Engineer: The target is an acylphosphatase from Bacillales: MLRQHMIVYGHVQGVGFRQYTKQTALRHSVQGWVRNRPDGTVEIDAQGTEEKMKQFVKSIQLGSPASQVERIEVSTRKPEENSRSFTIRY

The starting design is an 87-residue minibinder: MSPAERREQVRQIGRFHADTIRDHKERAAARARARGLPPSAGRVAVLIRRRGNTMFIELISARQGMHIRFEFETDEEYDRVRRRLSQ

Modelled complex:
Amino acid sequence: MLRQHMIVYGHVQGVGFRQYTKQTALRHSVQGWVRNRPDGTVEIDAQGTEEKMKQFVKSIQLGSPASQVERIEVSTRKPEENSRSFTIRY
Amino acid sequence: MSPAERREQVRQIGRFHADTIRDHKERAAARARARGLPPSAGRVAVLIRRRGNTMFIELISARQGMHIRFEFETDEEYDRVRRRLSQ
């Protein structure tokens, strides 16, 4: 299990990016959450196997059709023991 | 976390980042080829940097619209990734 905290910069709020992130996480069996931040960025906390997380990061970098991902900051966190689905936090 | 569990976590971090970086570089090259662009349009710069106590590796390609920064909390994690990238 690998846990990544991500801050996504760009045209990423108000363009369906949180829904895209949730759908992407569910497709790859990635756990965690996504939320909009007040500074216009999107924050993601995601956990999965190494292979699933590689696919997840790739999908986030590509972004949804209406979004424009300009920069991603990624930091590794200690994995959580209790698995949960992937949710949108408001 | 036990010492053995920590060593395995560091190995996973090394594999994940090295594989992710190689995959993004290859994907960028493949996208440039598919579009008939010169090889330079598919290049991804990999910058290995330290700033104070912050260690990071950046992937940058203006032509591909890519900027990913991987930040590391410990020298051990950072060094593992660096060594794998040089292999």

Where do they meet?

Analyst: The binder's first helix lies against a target helix, with binder Phe16 among target Leu2, Gln4, Met53 and Lys54. The binder's third strand pairs with the target's backbone at Ile72 and Val74. All structures and binding effects here are computed, not measured.

Engineer: Should I expect the binder mutations Ile13Met + Met66Trp to change binding?

Analyst: Yes, much for the worse, the predictions say. The new side chains still touch target Thr76 and Gln61 respectively, so the contacts don't explain the drop. The starting design remains our template, the best so far.

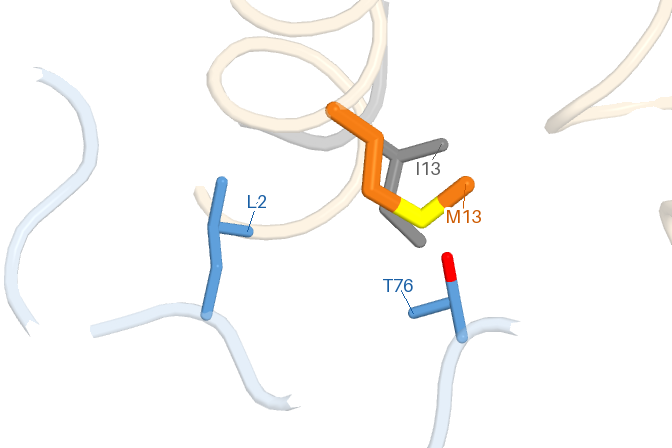
Ile13Met near target Leu2 and Thr76, with the old side chain gray, the new one orange and target residues blue. The close-ups each come from a single predicted structure, whose polar contacts are dashed; some don't hold up in repeat predictions, and the text doesn't count them.

Engineer: Describe the change in predicted affinity from Gln12Glu + Phe70Asp.

Analyst: It rises, and this variant becomes the template. The pose shifts, and binder position 70 trades packing against target Val74 for hydrogen bonds with Thr76, which a carboxylate readily accepts. Binder Glu12 hydrogen-bonds to the backbone of target Met1, though it sits near the like-charged Glu50. Either mutation could be responsible.

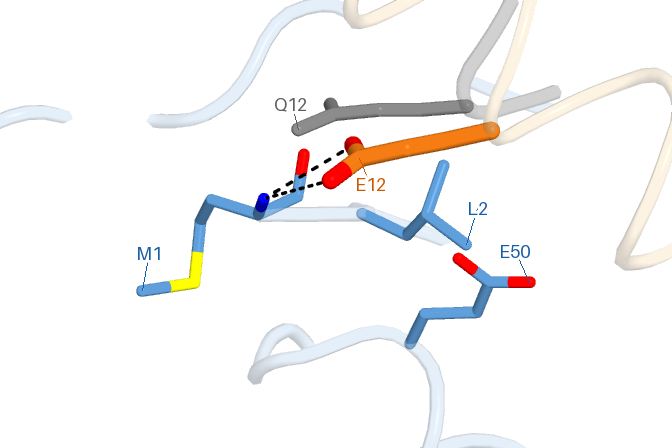
Gln12Glu with target Met1, Leu2 and Glu50.

Engineer: Is Arg27Met + Arg69Asp an upgrade?

Analyst: No, a large predicted downgrade, with no reliable pose. In the template, binder Arg27 rests against target Gln61, and binder Arg69 pairs with the backbone of target Val74. Aspartate is a poor strand former and might weaken that pairing.

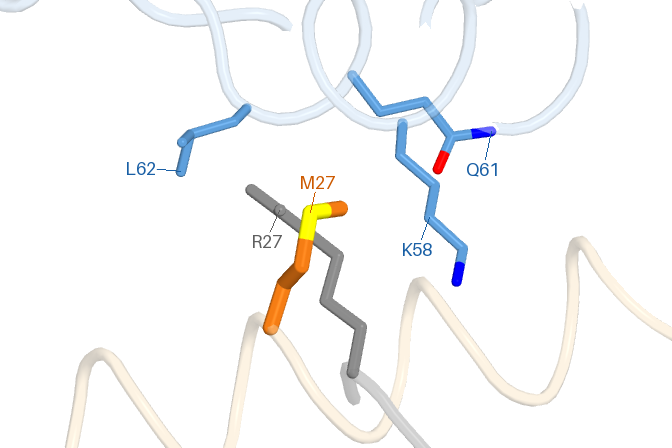
Arg27Met with target Lys58, Gln61 and Leu62.

Engineer: Does Gln9Arg + Met66Leu leave binding intact?

Analyst: No, predicted binding worsens. Binder position 9 only grazes the target either way. Binder Met66 reaches target Gln61 and Ile72, whereas leucine keeps only Ile72, so methionine's longer, flexible chain may fit better.

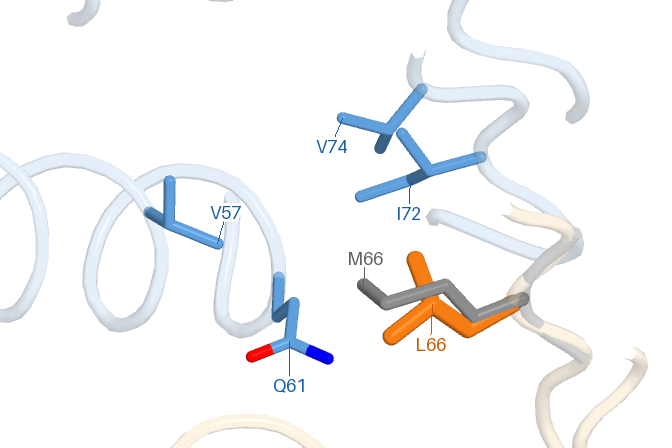
Met66Leu with target Val57, Gln61, Ile72 and Val74.

Engineer: What happens to predicted affinity with Phe16Arg + His67Ile?

Analyst: It falls sharply, and the binder cannot be placed with confidence. Binder Phe16 occupies a largely nonpolar patch including target Leu2, Met53 and Val57, where burying a charge is probably costly. Replacing binder His67, which lies against target Arg71 and Glu73, may also hurt.

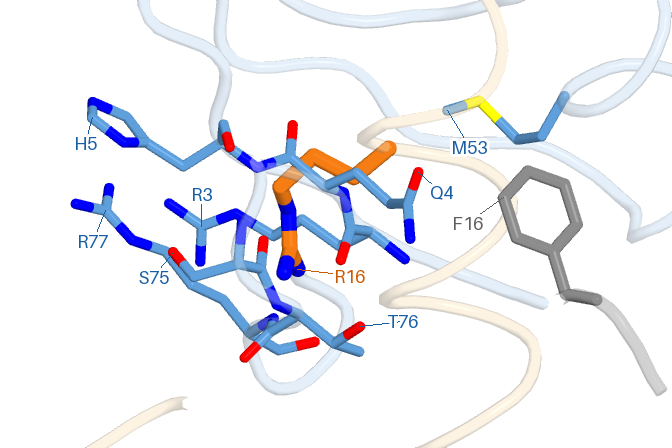
Phe16Arg laid onto the template's pose, near target Gln4, Met53 and Thr76.

Engineer: Is Glu12Gln + Arg27Ile a step up?

Analyst: Yes, a predicted upgrade, and the new template. Binder Ile27 keeps the contact with target Gln61 and adds Leu62, a natural hydrophobic partner, whose backbone gains a hydrogen bond from binder Arg31. Restoring binder Gln12 gives up the bond to target Met1 but removes a like charge beside Glu50. Both changes may contribute.

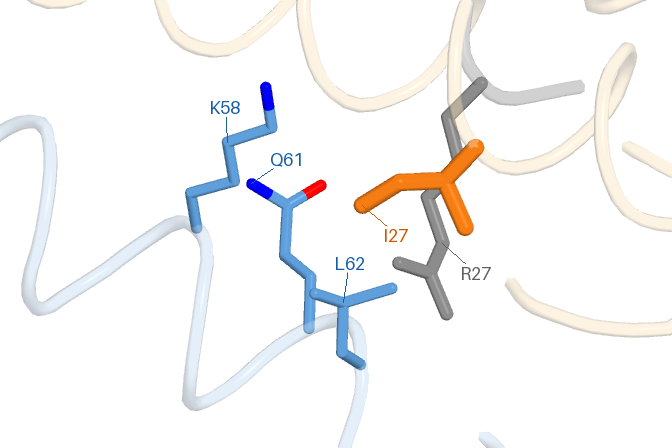
Arg27Ile with target Lys58, Gln61 and Leu62.

Engineer: Should I expect Gln12Tyr + Met66Val to alter binding?

Analyst: Yes, expect it to be much weaker. Binder position 12 stays peripheral. Binder Met66 spans target Gln61, Ile72 and Val74 in this template, while valine reaches only Gln61, again suggesting that a short, branched side chain covers too little.

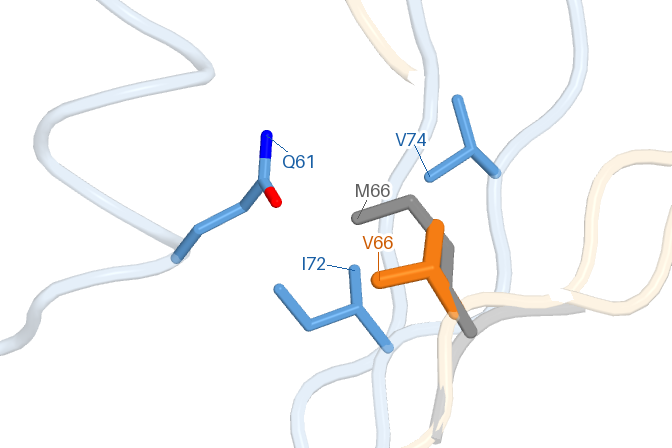
Met66Val with target Gln61, Ile72 and Val74.

Engineer: How does predicted affinity respond to Phe16Glu + Gln64Lys?

Analyst: It drops steeply, with no dependable pose. Glutamate brings charge to the same nonpolar patch as arginine, so neither sign seems welcome. Lysine also replaces binder Gln64, which hydrogen-bonds to the backbone of target Gln61 and Val69, and the two effects can't be separated.

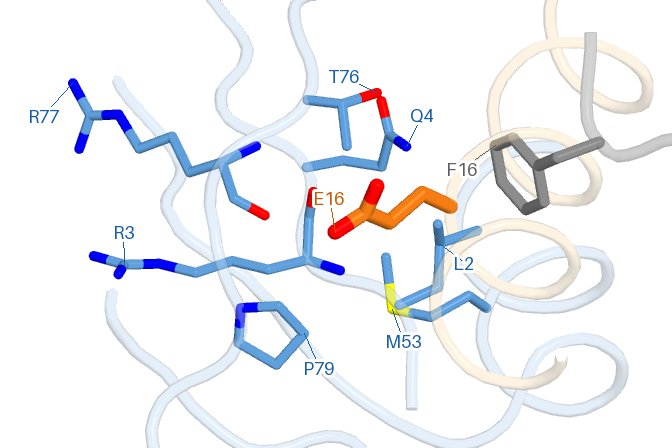
Phe16Glu laid onto the template's pose, near target Leu2, Gln4 and Met53.

Engineer: Is Phe16Leu + Asp19Ala an upgrade?

Analyst: Yes, a predicted upgrade, and both mutations join the template. Binder Leu16 stays hydrophobic and keeps target Leu2, Gln4, Met53 and Lys54, losing Val57. Binder Ala19 still touches target Lys54 but no longer holds a negative charge near Glu50. That relief may help, though neither mutation is tested alone.

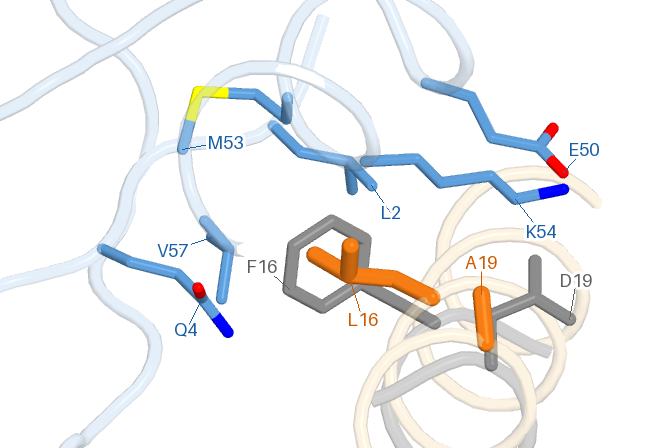
Phe16Leu + Asp19Ala with target Leu2, Gln4, Glu50, Met53, Lys54 and Val57.

Engineer: Would Gln64Arg + Gly65Val preserve binding or change it?

Analyst: Change it, greatly for the worse, in a different predicted pose. Binder position 64 loses its hydrogen bonds, and position 65 loses its backbone pairing with target Glu70 and Ile72. Glycine may supply a close approach or a backbone shape that valine cannot.

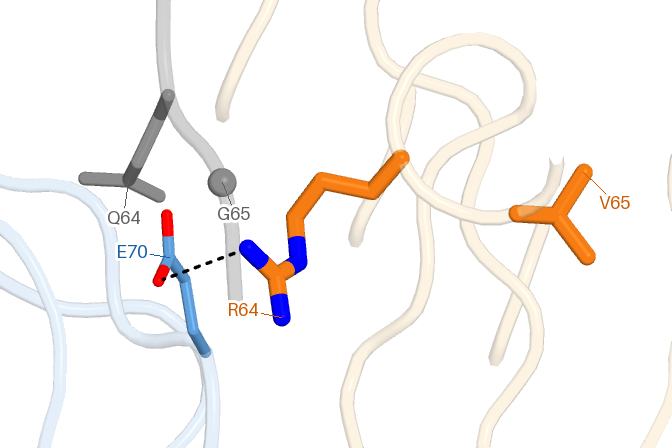
Gln64Arg + Gly65Val near target Glu70, with the template laid onto the new pose.

Engineer: Describe the effect of Glu26Asp + Arg63Met.

Analyst: Predicted affinity holds about steady, and the template stays. The binder's shorter Asp26 loses the salt bridge to target Lys58, while position 63 gives up only a glancing contact. Hydrogen bonds come and go elsewhere, so the bridge may be dispensable or compensated.

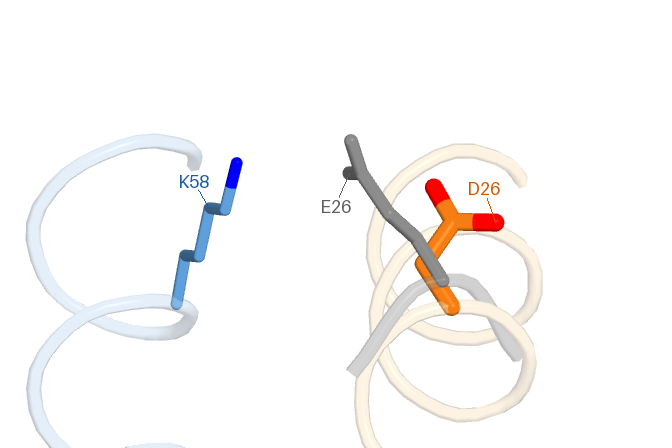
Glu26Asp with target Lys58.

Engineer: Is Arg31Leu + Gln64Leu an improvement?

Analyst: No, a major predicted downgrade, without a trustworthy pose. Binder Arg31 and Gln64 both hydrogen-bond to the target's backbone, the former at Leu62 and the latter at Gln61 and Val69. Leucine side chains can make none of these bonds, which plausibly explains the loss.

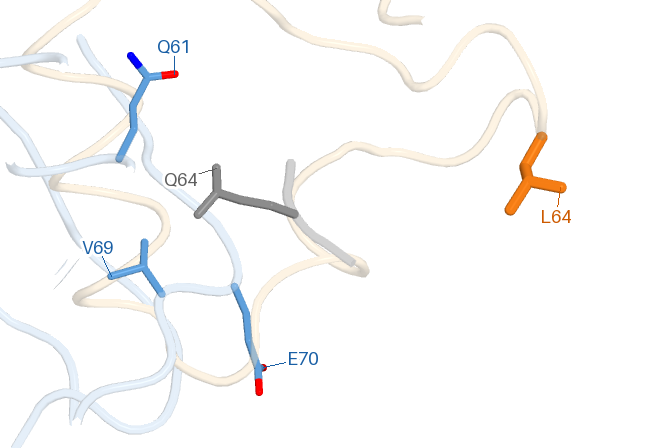
Gln64Leu laid onto the template's pose, near target Gln61, Val69 and Glu70.

Engineer: Should binding stay the same with Leu16Tyr + Asp23Thr?

Analyst: No, it is predicted to be far weaker. The pose shifts, binder position 16 leaves its patch, and position 23 loses contact with target Lys58. Since phenylalanine fits at 16, tyrosine's hydroxyl is a likelier problem than its ring, though threonine may share the blame.

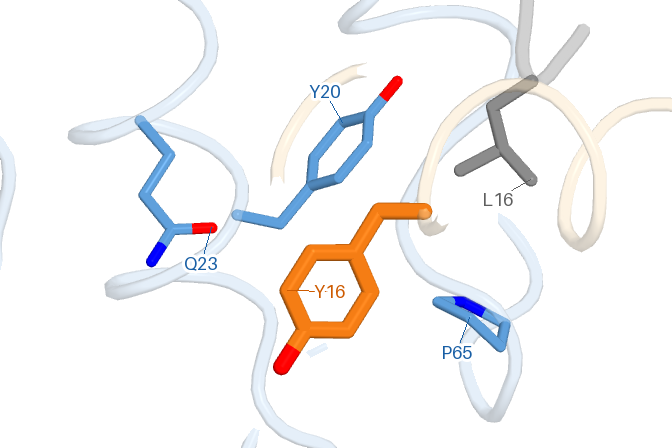
Leu16Tyr with target Tyr20, Gln23 and Pro65, the template laid onto the new pose.

Engineer: Where does predicted affinity go with Asp23Tyr + Gly65Tyr?

Analyst: Far down, and no convincing pose emerges. A ring at binder position 65 could obstruct the pairing with target Glu70 and Ile72. The other tyrosine replaces a small acidic side chain beside the target's positive Lys58, another possible cost.

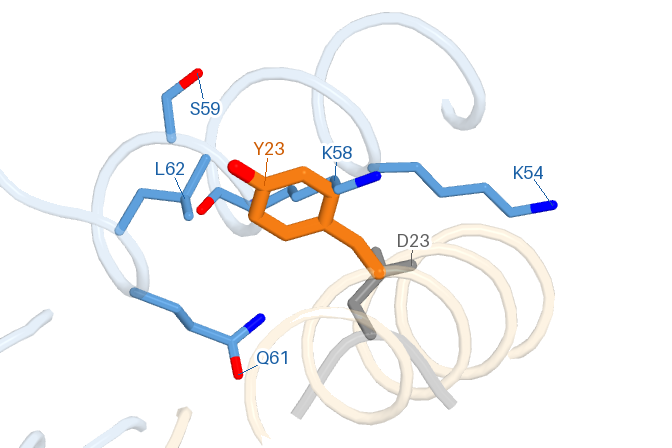
Asp23Tyr laid onto the template's pose, near target Lys54, Lys58 and Leu62.

Engineer: Does Gln12Glu + Gly65Ala count as an upgrade?

Analyst: No, a large predicted downgrade. The binder sits differently, with neither position in steady contact. Binder Glu12 appears in an earlier improved variant, so suspicion falls on Ala65, where even a methyl group may disrupt strand pairing.

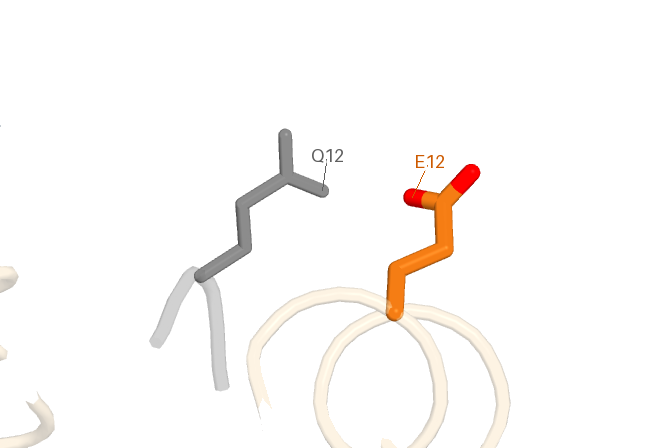
Gln12Glu with the template laid onto the new pose and no target residue close enough to draw.

Engineer: Should I expect Gln9Ile + Ile68Tyr to leave binding intact?

Analyst: No, expect a severe loss, with the pose uncertain. Binder Gln9 only brushes target Met1, Leu2 and Pro79, and binder Ile68 hardly reaches target Val74, so the contacts explain little. Tyrosine might crowd the interface or disturb the binder's own fold.

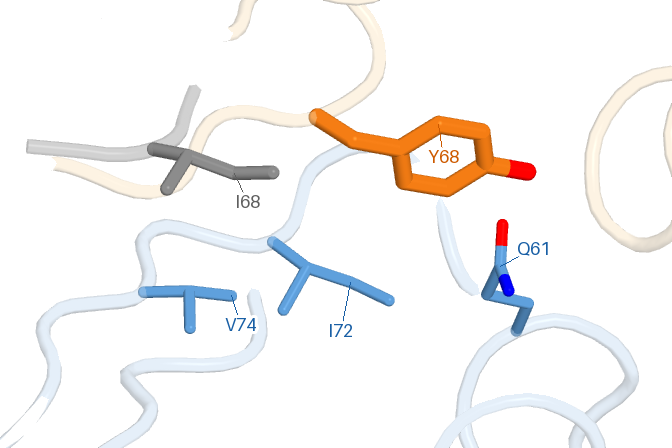
Ile68Tyr laid onto the template's pose, near target Gln61, Ile72 and Val74.

Engineer: What does Leu16Trp + Ile68Tyr do to predicted affinity?

Analyst: It falls a long way, again without a reliable pose. Tryptophan may be too large for the patch around target Leu2 and Met53. However, this variant shares Ile68Tyr with the previous one, so that mutation could account for both results.

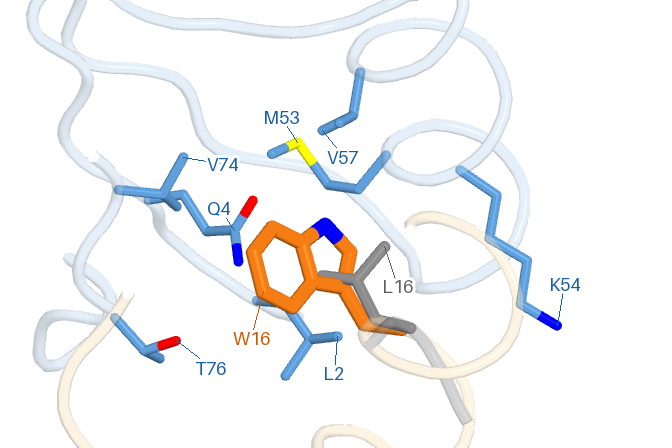
Leu16Trp laid onto the template's pose, near target Leu2, Gln4, Met53 and Lys54.

Engineer: Is Ala19Thr + Arg63Glu an upgrade?

Analyst: More of a predicted sidegrade, so the template stays. Binder Thr19 rests against target Lys54 as alanine does, and binder position 63 just skims target Val69 and Glu70 with either charge. The salt bridge from binder Glu26 to target Lys58 disappears, again at little apparent cost.

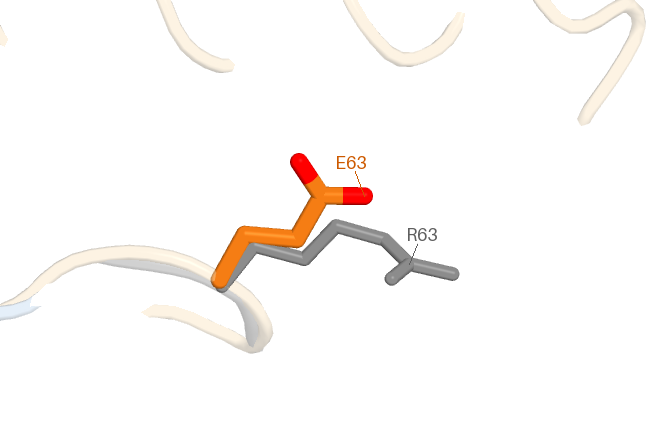
Arg63Glu, with no target residue close enough to draw.

Engineer: Which design comes out best overall?

Analyst: The one carrying Phe16Leu + Asp19Ala + Arg27Ile + Phe70Asp, which has a confident modelled interface and is predicted to bind far better than the start: MSPAERREQVRQIGRLHAATIRDHKEIAAARARARGLPPSAGRVAVLIRRRGNTMFIELISARQGMHIRDEFETDEEYDRVRRRLSQ

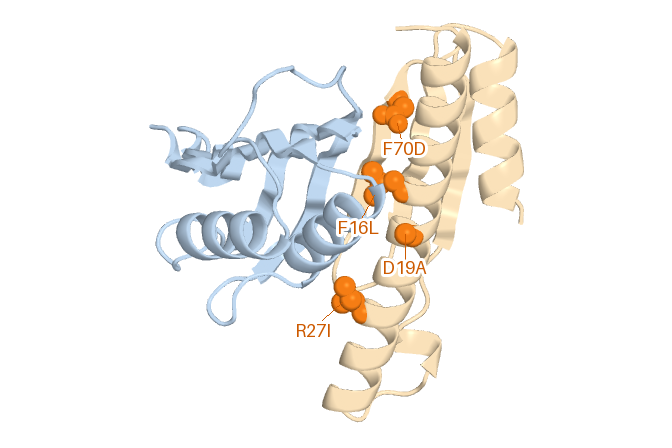
The final complex, with the target pale blue, the binder pale orange and side chains that differ from the start as orange spheres.

Engineer: What does this target want from a binder?

Analyst: Along the binder's helix, the predictions favor a moderately sized hydrophobic residue at 16, such as leucine, for the patch around target Leu2 and Met53. They also favor a small, neutral residue at 19, against target Lys54, and isoleucine at 27, against target Leu62.

Along the binder's strand, they favor backbone pairing with target Glu70, Ile72 and Val74, through binder Gly65, His67 and Arg69. Flexible methionine suits binder position 66, and aspartate at 70 offers hydrogen bonds to target Thr76. Binder Arg31 and Gln64 appear worth keeping for their bonds to the target's backbone, while binder positions 26 and 63 look more forgiving.

The predictions argue against charge, tyrosine or tryptophan at 16, any side chain at 65, branched or bulky replacements at 66, and tyrosine at 68. Because the mutations come in pairs, each preference for a single position remains an inference.